# Side-chain replacements in a minibinder against a TrmB domain protein

The target was a transcription regulator TrmB N-terminal domain-containing protein from Candidatus Marsarchaeota, possibly a single domain of the full protein. Its binding site combined a helical surface with neighboring strands and loops, and mixed basic side chains with threonines and aromatic rings.

Target sequence: MKRDITKPNATCLDLLCYLYSLTQLDLEVLLALLKRQGATLDELALVVKRDRTTVFRSLQKLVSAGLCHKEAVGRREGGYYHVYSAASKDRIKTLCETRIDEITNRLKKLVQNLDSELESFTR

Starting minibinder, 88 residues: GIDKEKLLAIFKEALFFRARESKKLGEEELNKAVDKYLDDVRSPAMKKLGVSKARQGELIDILLEHIFGPPNEKTIRKMRKRLEKYLQ

Here is the predicted structure of the unmutated complex.
């Protein structure tokens, strides 16, 4: 089911899914991290009830978008593990604003070429 | 300490397992197959090398960073470099 962000009951979650092409799992992972300060991969996999590999790929997508980040936590005996956290609400707002501008500019460029492209397709 | 070359061999085997399975499985089924393979085959192999359970989890996280890369020498060199950093 495609999300329609133009409907009057659209939420900020609909906006995030639209802007970043999030799956339902991506959204669940993000929401889980917004509810708590941080979590390991294993903890997140338990919360969202999915395999670690699928959750890891979701986390990589979220981190690449800047919606989440990871921190290495050192162990006393050497080595480290990662803890994931959502970006702050203010940071997420800023990211959305920037993404909206990027998408708007791309749409405007597409529209600027519409007449020539339609003529080309209808020759 | 832990034998870096044997750990790299474990990582290489996992990479090629993923590459073979990706030829026959869709994305969701592939992720589940990789997850099961890591638990059933690669974590026990790490245990035989003397890797603690906690470090097995950390090494699995490192492996996941690379396991979906192309099955070539560039990916293997990235794995080696990352393992060297982890073991320092």
């Amino acid at each position: 089911m495609k999300r329609d962000i133009t409907k009057p009951n659209a939420t900020c979650l609909d906006l995030l899914c639209y802007l970043y092409s999030l799956t339902q799992l991506d959204l669940e992972v993000l929401l889980a991290l917004l509810k708590r300060q941080g979590a390991t991969l294993d903890e997140l996999a338990l919360v969202v009830k999915r395999d670690r590999t699928t959750v890891f790929r979701s986390l990589q997508k979220l981190v690449s978008a800047g919606l989440c980040h990871k921190e290495a936590v050192g162990r006393r005996e050497g080595g480290y593990y990662h803890v994931y956290s959502a970006a702050s609400k203010d940071r997420i707002k800023t990211l959305c604003e920037t993404r909206i501008d990027e998408i708007t500019n791309r749409l405007k460029k597409l529209v600027q070429n519409l007449d020539s492209e339609l003529e080309s397709f209808t020759r | 300490g832990i034998d870096k070359e044997k750990l790299l061999a474990i990582f290489k085997e996992a990479l090629f397992f993923r590459a073979r399975e990706s030829k026959k499985l869709g994305e969701e089924e592939l992720n589940k197959a990789v997850d099961k393979y890591l638990d059933d085959v690669r974590s026990p192999a790490m245990k035989k090398l003397g890797v603690s359970k906690a470090r097995q989890g950390e090494l699995i996280d490192i492996l996941l960073e690379h396991i979906f890369g192309p099955p070539n020498e560039k990916t293997i060199r990235k794995m080696r470099k990352r393992l060297e950093k982890y073991l320092q």

On the target, L41, R52, T53, T54, F56 and R57 lay in helices, while K70, R75, G78, G79, Y80, Y81, H82 and Y84 lay in strands. Loops supplied R50, D51 and E77.

Each variant was made from the best design so far, called the incumbent, and compared with it. All structures and outcomes described here were computed, and none was measured.

## L64E

Replacing L64 in the binder's third helix with glutamate had a strongly negative predicted effect. The leucine had rested against target T53 and F56, whereas the variant could not be placed reliably on the target. A likely reason was the cost of stripping water from a carboxylate to set it beside an aromatic ring.

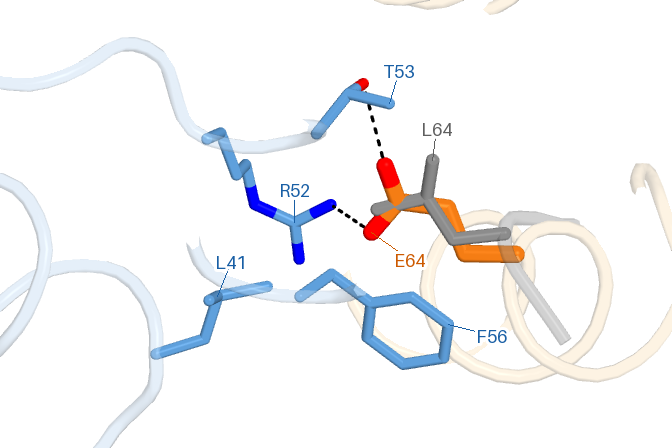
Binder L64E is shown near target L41, R52, T53 and F56, with the old side chain gray, the new one orange and target residues blue. The close-ups each come from a single predicted structure, whose polar contacts are dashed; the text counts only contacts that most of the models share.

## E58D

Shortening binder E58 to aspartate made the modelled interaction stronger. The glutamate had formed a salt bridge with target R75 and lain against R75, Y80 and Y81. Aspartate kept the salt bridge and the Y81 contact while giving up the other packing. The shorter side chain may have held the charge in place with less flexibility to lose on binding. E58D was carried forward.

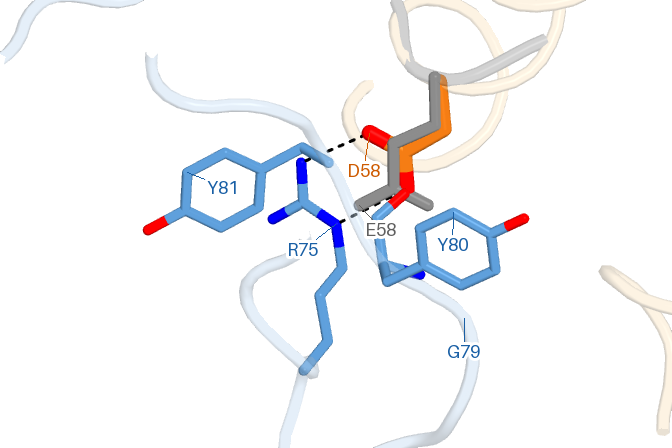
Binder E58D is shown with target R75, G79, Y80 and Y81.

## D58W

Tryptophan at the same binder position was heavily disfavored by the calculation. The aspartate had paired with target R75 and touched Y81, but no dependable arrangement emerged with tryptophan. Although an indole can stack on arginine or tyrosine, this position seemed to need the negative charge, a smaller side chain, or both.

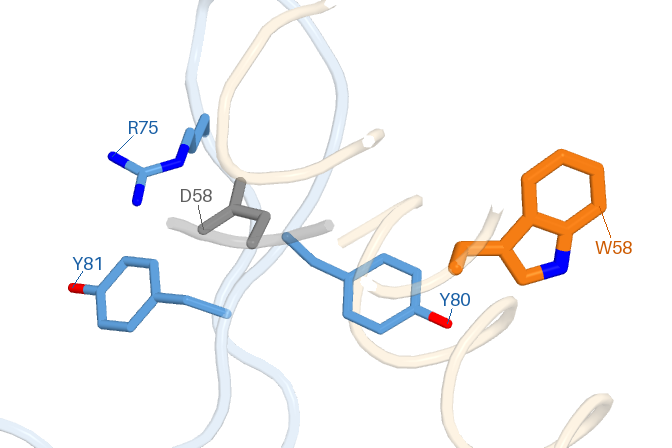
Binder D58W is overlaid on the earlier pose beside target R75, Y80 and Y81.

## E65Q

With glutamine in place of binder E65, the modelled interaction became much weaker. This third-helix glutamate had leaned on target F56 and formed a salt bridge with K70, and the variant's placement was uncertain. Glutamine has nearly the same size but no charge, which pointed to the pairing with K70 as the important feature.

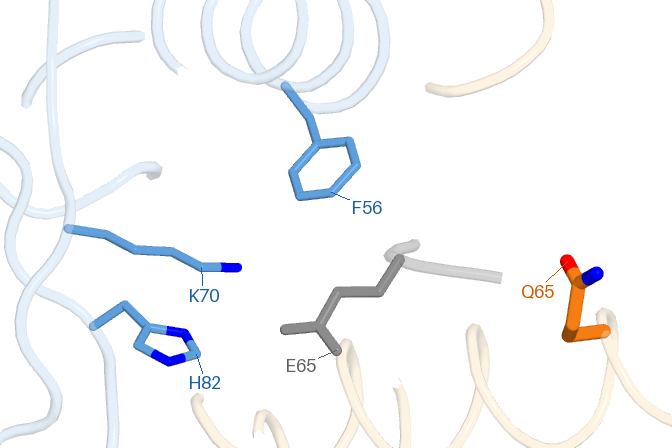
Binder E65Q is superimposed on the earlier pose near target F56, K70 and H82.

## D61E

Lengthening binder D61, also in the third helix, to glutamate had a large positive predicted effect. Aspartate had only grazed target L41 and F56. Glutamate settled against both and reached Y84, adding packing and a hydrogen bond there. Elsewhere, binder R55 gained a hydrogen bond to the backbone of target G78, and binder D58 gained packing against R75.

The extra methylene probably supplied the reach to engage this patch without altering the charge. D61E joined E58D in the incumbent.

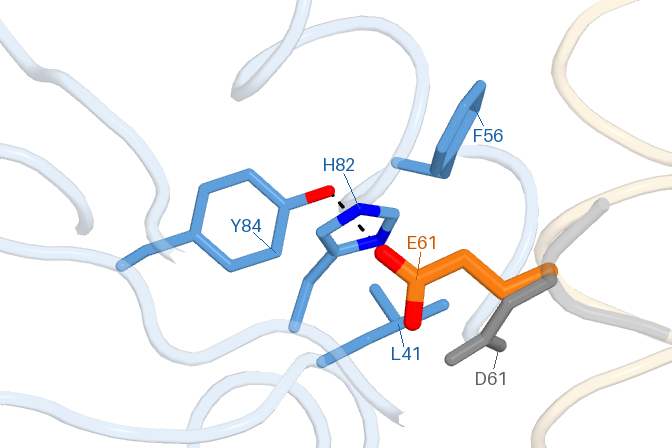
Binder D61E appears among target L41, F56, H82 and Y84.

## N31F

The replacement of N31 by phenylalanine, in the binder's second helix, was strongly disfavored by the calculation. Asparagine had fitted against target T53 and T54 and hydrogen-bonded to T54 and R57. The variant yielded no trustworthy complex, plausibly because the ring could not make those bonds and needed more room.

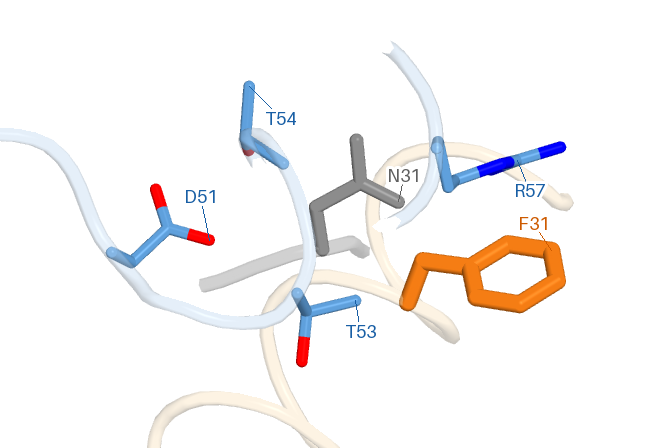
Binder N31F is laid over the earlier pose with target D51, T53, T54 and R57.

## Y86M

Exchanging Y86 in the binder's fourth helix for methionine weakened the modelled interaction. Both side chains contacted target G79 and Y80, though a flat ring may have covered them better than a flexible chain. Binder D35 also lost hydrogen bonds to target R52 and T53, suggesting that the replacement affected the fit elsewhere. Tyrosine was retained.

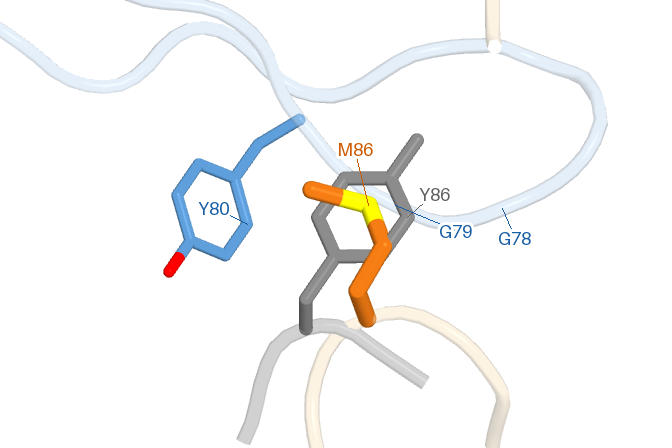
Binder Y86M is shown beside target G78, G79 and Y80.

## R55H

Histidine in place of binder R55 left the modelled interaction about the same. Either residue hydrogen-bonded from the third helix to the backbone of target G78, although binder D58 lost its packing against R75 in the variant. A backbone partner needs no countercharge, which may explain the tolerance. The incumbent kept arginine.

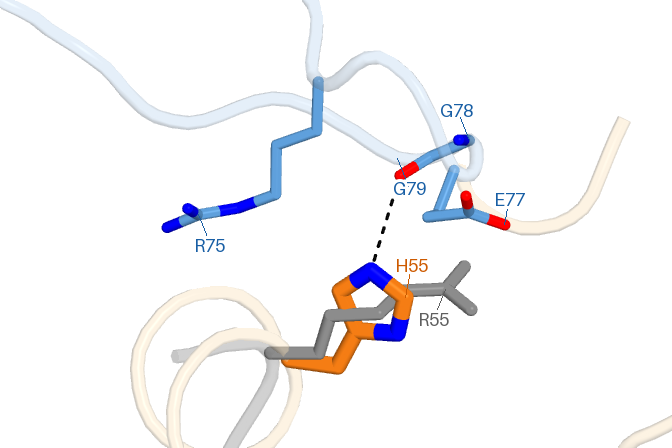
Binder R55H is drawn with target R75, E77, G78 and G79.

## E27Y and R82S

Together, the binder replacements E27Y and R82S had a positive predicted effect. In the second helix, position 27 traded a salt bridge with target R57 for packing against that arginine. In the fourth, R82 had touched and hydrogen-bonded to target Y80, whereas serine made no lasting contact. Binder D58 meanwhile gained contact with Y80.

Removing the long arginine may have let Y80 settle toward D58, but this comparison could not credit either replacement alone. Both entered the incumbent.

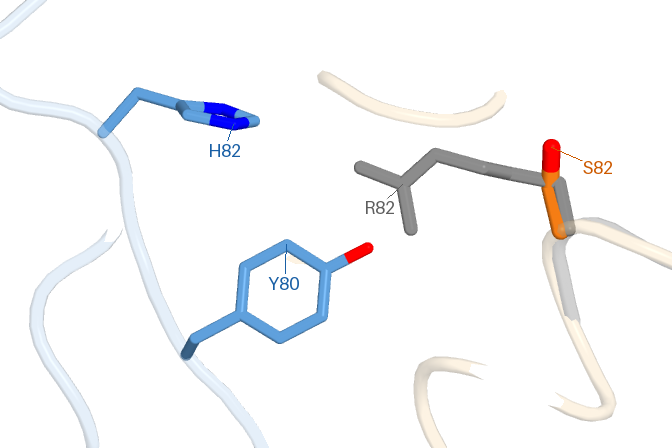
Binder R82S is shown near target Y80 and H82.

## I60Q

Changing binder I60 to glutamine had an essentially neutral predicted effect. Isoleucine had pressed against target R52 from the third helix, and glutamine hydrogen-bonded to it instead. The backbone of binder D35 lost its hydrogen bond to the same arginine, so gains and losses may have cancelled. The replacement was not kept.

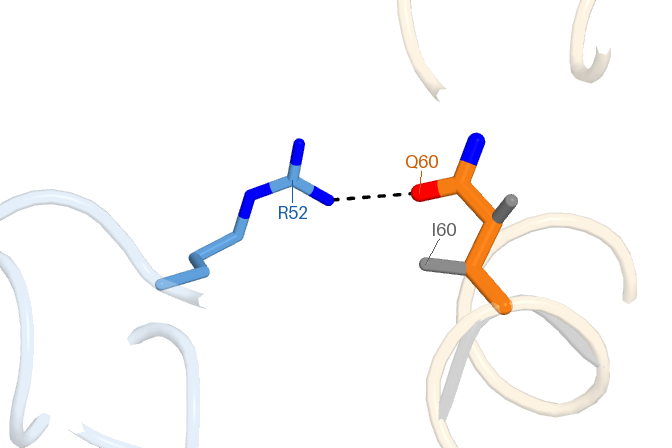
Binder I60Q appears next to target R52.

## D35H and F68L

Combining D35H with F68L in the binder made the modelled interaction far weaker. From the second helix, D35 had formed a salt bridge with target R52 and hydrogen bonds with R52 and T53, despite the nearby negative charge of target D51. F68, in a binder loop, had lain against T53 and R57. The variant had no reliable docking geometry, and the cause could have been the lost carboxylate, the lost ring, or both.

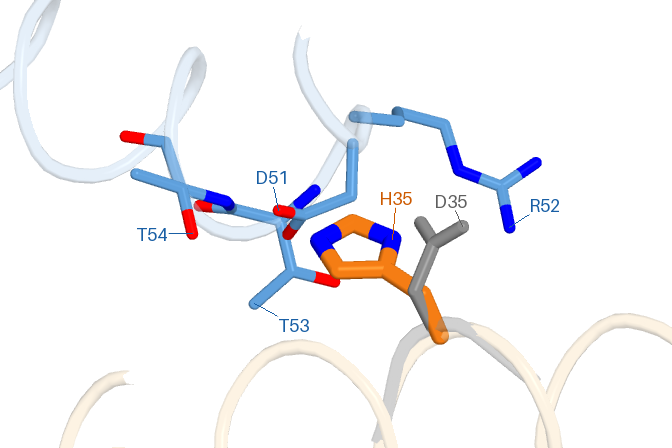
Binder D35H is overlaid on the earlier pose near target D51, R52, T53 and T54.

## K32H and D35E

The binder pair K32H and D35E was neither favored nor disfavored by the calculation. Lysine had only brushed target D51, while histidine hydrogen-bonded to it. E35 preserved the R52 salt bridge and the T53 hydrogen bonds and avoided the close approach of like charges at D51. However, the hydrogen bonds to R52 disappeared, as did the contact between binder D58 and target Y80. These exchanges apparently balanced, and the incumbent stood.

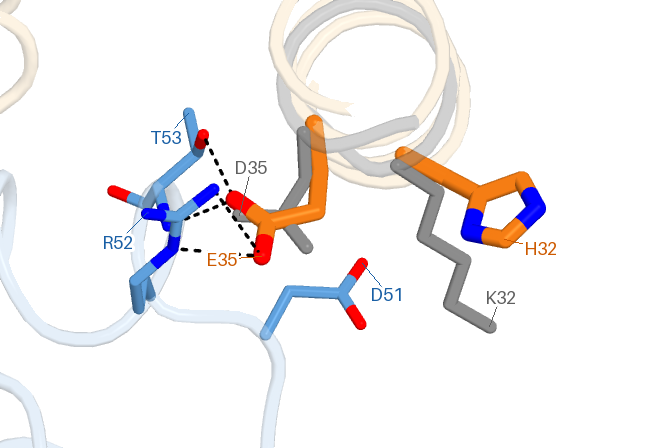
Binder K32H and D35E are shown with target D51, R52 and T53.

## I60Y and L64N

The predicted effect of I60Y with L64N, both in the binder's third helix, was sharply negative. I60 had contacted target R52, and L64 had contacted T53 and F56, but the variant's position could not be established. A polar residue at 64 echoed L64E, although the bulkier tyrosine at 60 could also have contributed.

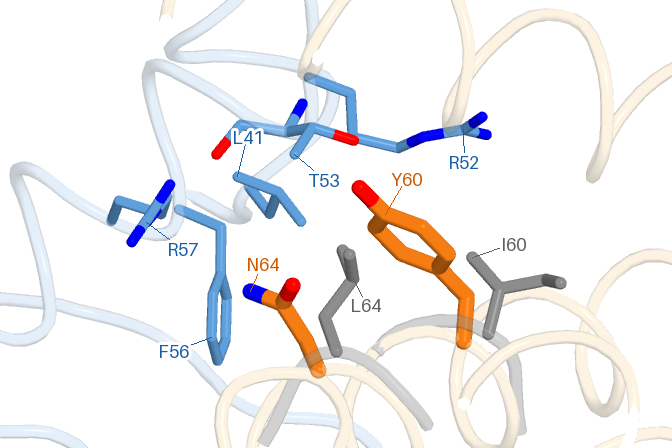
Binder I60Y and L64N are superimposed on the earlier pose with target L41, R52, T53, F56 and R57.

## A54I

When binder A54 became isoleucine, the modelled interaction grew much weaker. Alanine had made only glancing contact with target R75, and the variant gave no credible placement. That slight contact did not explain so large an effect, though a branched side chain might have crowded R75 or strained the binder's third helix.

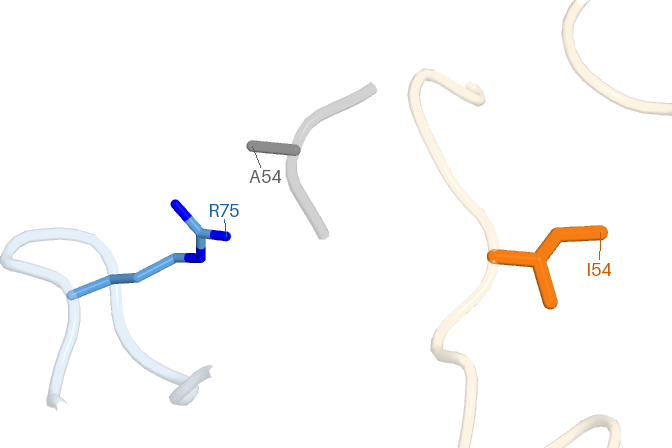
Binder A54I is laid over the earlier pose beside target R75.

## D39E and Q56R

Introducing D39E and Q56R into the binder made no appreciable difference to the modelled interaction. D39 had formed a salt bridge with target R52, which the longer glutamate scarcely touched. Position 56 had no consistent target partner before or after. Binder D35 also lost its salt bridge, packing and backbone hydrogen bond with R52, so the contacts did not account for the neutral result. Neither replacement was retained.

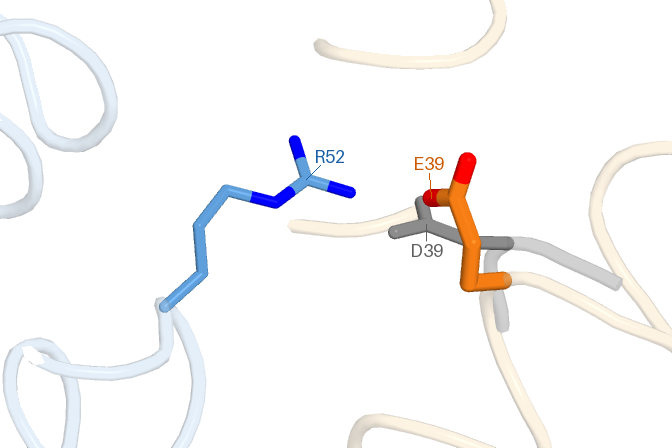
Binder D39E is drawn beside target R52.

## A9P and Y27E

The binder replacements A9P and Y27E together had a neutral predicted effect. Position 9, in the first helix, made no stable target contact with either residue, although proline generally risks disrupting a helix. Restoring E27 exchanged packing against target R57 for the original salt bridge. This hinted that tyrosine had not been essential to the earlier gain with R82S, but the accompanying proline prevented a clean test. The incumbent was unchanged.

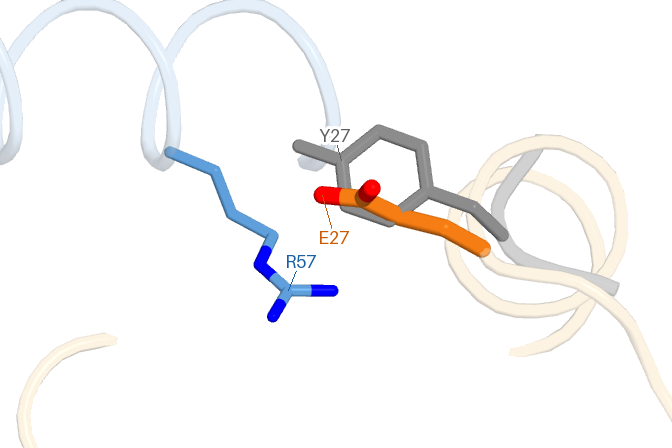
Binder Y27E is shown with target R57.

## L64V

Valine in place of binder L64 was disfavored by the calculation. It still touched target T53 and F56, and the backbone of binder A54 gained a hydrogen bond to R75. However, binder D35 lost its hydrogen bonds to T53, and binder E65 lost its salt bridge with K70. The shorter side chain may have shifted how the binder sat, suggesting that shape mattered alongside hydrophobicity. Leucine stayed.

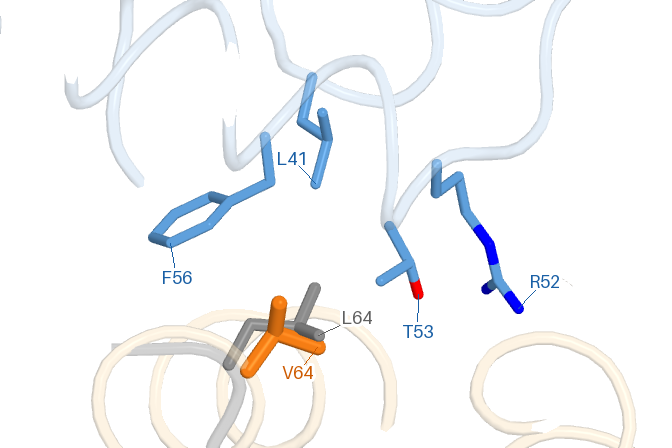
Binder L64V appears among target L41, R52, T53 and F56.

## D39E and E65I

Pairing D39E with E65I in the binder produced a large negative predicted effect. The incumbent had salt bridges from D39 to target R52 and from E65 to target K70, with E65 also touching F56. No convincing complex was obtained for the variant. Since D39E had been tolerated in another pair and E65Q alone had been damaging, loss of the charge at 65 was the likelier cause.

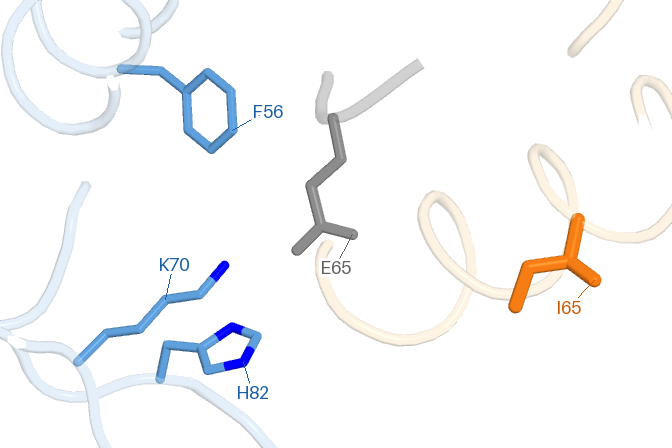
Binder E65I is overlaid on the earlier pose near target F56, K70 and H82.

## The final incumbent

The best design carried E27Y, E58D, D61E and R82S. Its modelled interaction was far stronger than that of the starting design, and its interface was predicted with confidence.

Final sequence: GIDKEKLLAIFKEALFFRARESKKLGYEELNKAVDKYLDDVRSPAMKKLGVSKARQGDLIEILLEHIFGPPNEKTIRKMRKSLEKYLQ

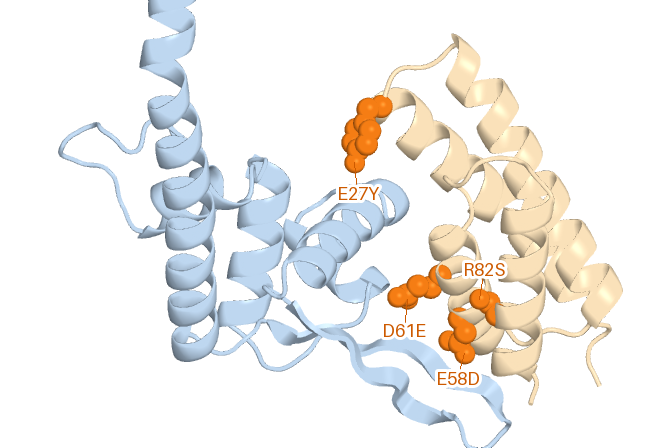
The whole final complex is shown with the target pale blue, the binder pale orange and the side chains of E27Y, E58D, D61E and R82S as orange spheres.

## What this target wanted from a binder

The predictions favored an interface carried mainly by the binder's second and third helices, with nonpolar packing flanked by well-placed acids. Leucine was preferred at binder position 64, against target T53 and F56, and glutamate at 65, opposite K70. The best acid length depended on the location: aspartate at 58 beside target R75, but glutamate at 61 to reach L41, F56 and Y84.

Elsewhere on the binder, the calculation favored asparagine at 31 for hydrogen bonding to target T54 and R57, and tyrosine over methionine at 86 against G79 and Y80. An acid at 35, facing target R52 and T53, and phenylalanine at 68 appeared worth preserving, although neither was tested alone. Binder positions 27, 32, 39, 55, 56 and 60 tolerated alternatives in at least one variant.

The replacements to avoid, according to the predictions, were a polar or shorter side chain at 64, loss of the charge at 65, and bulky hydrophobic residues at 31, 54 or 58.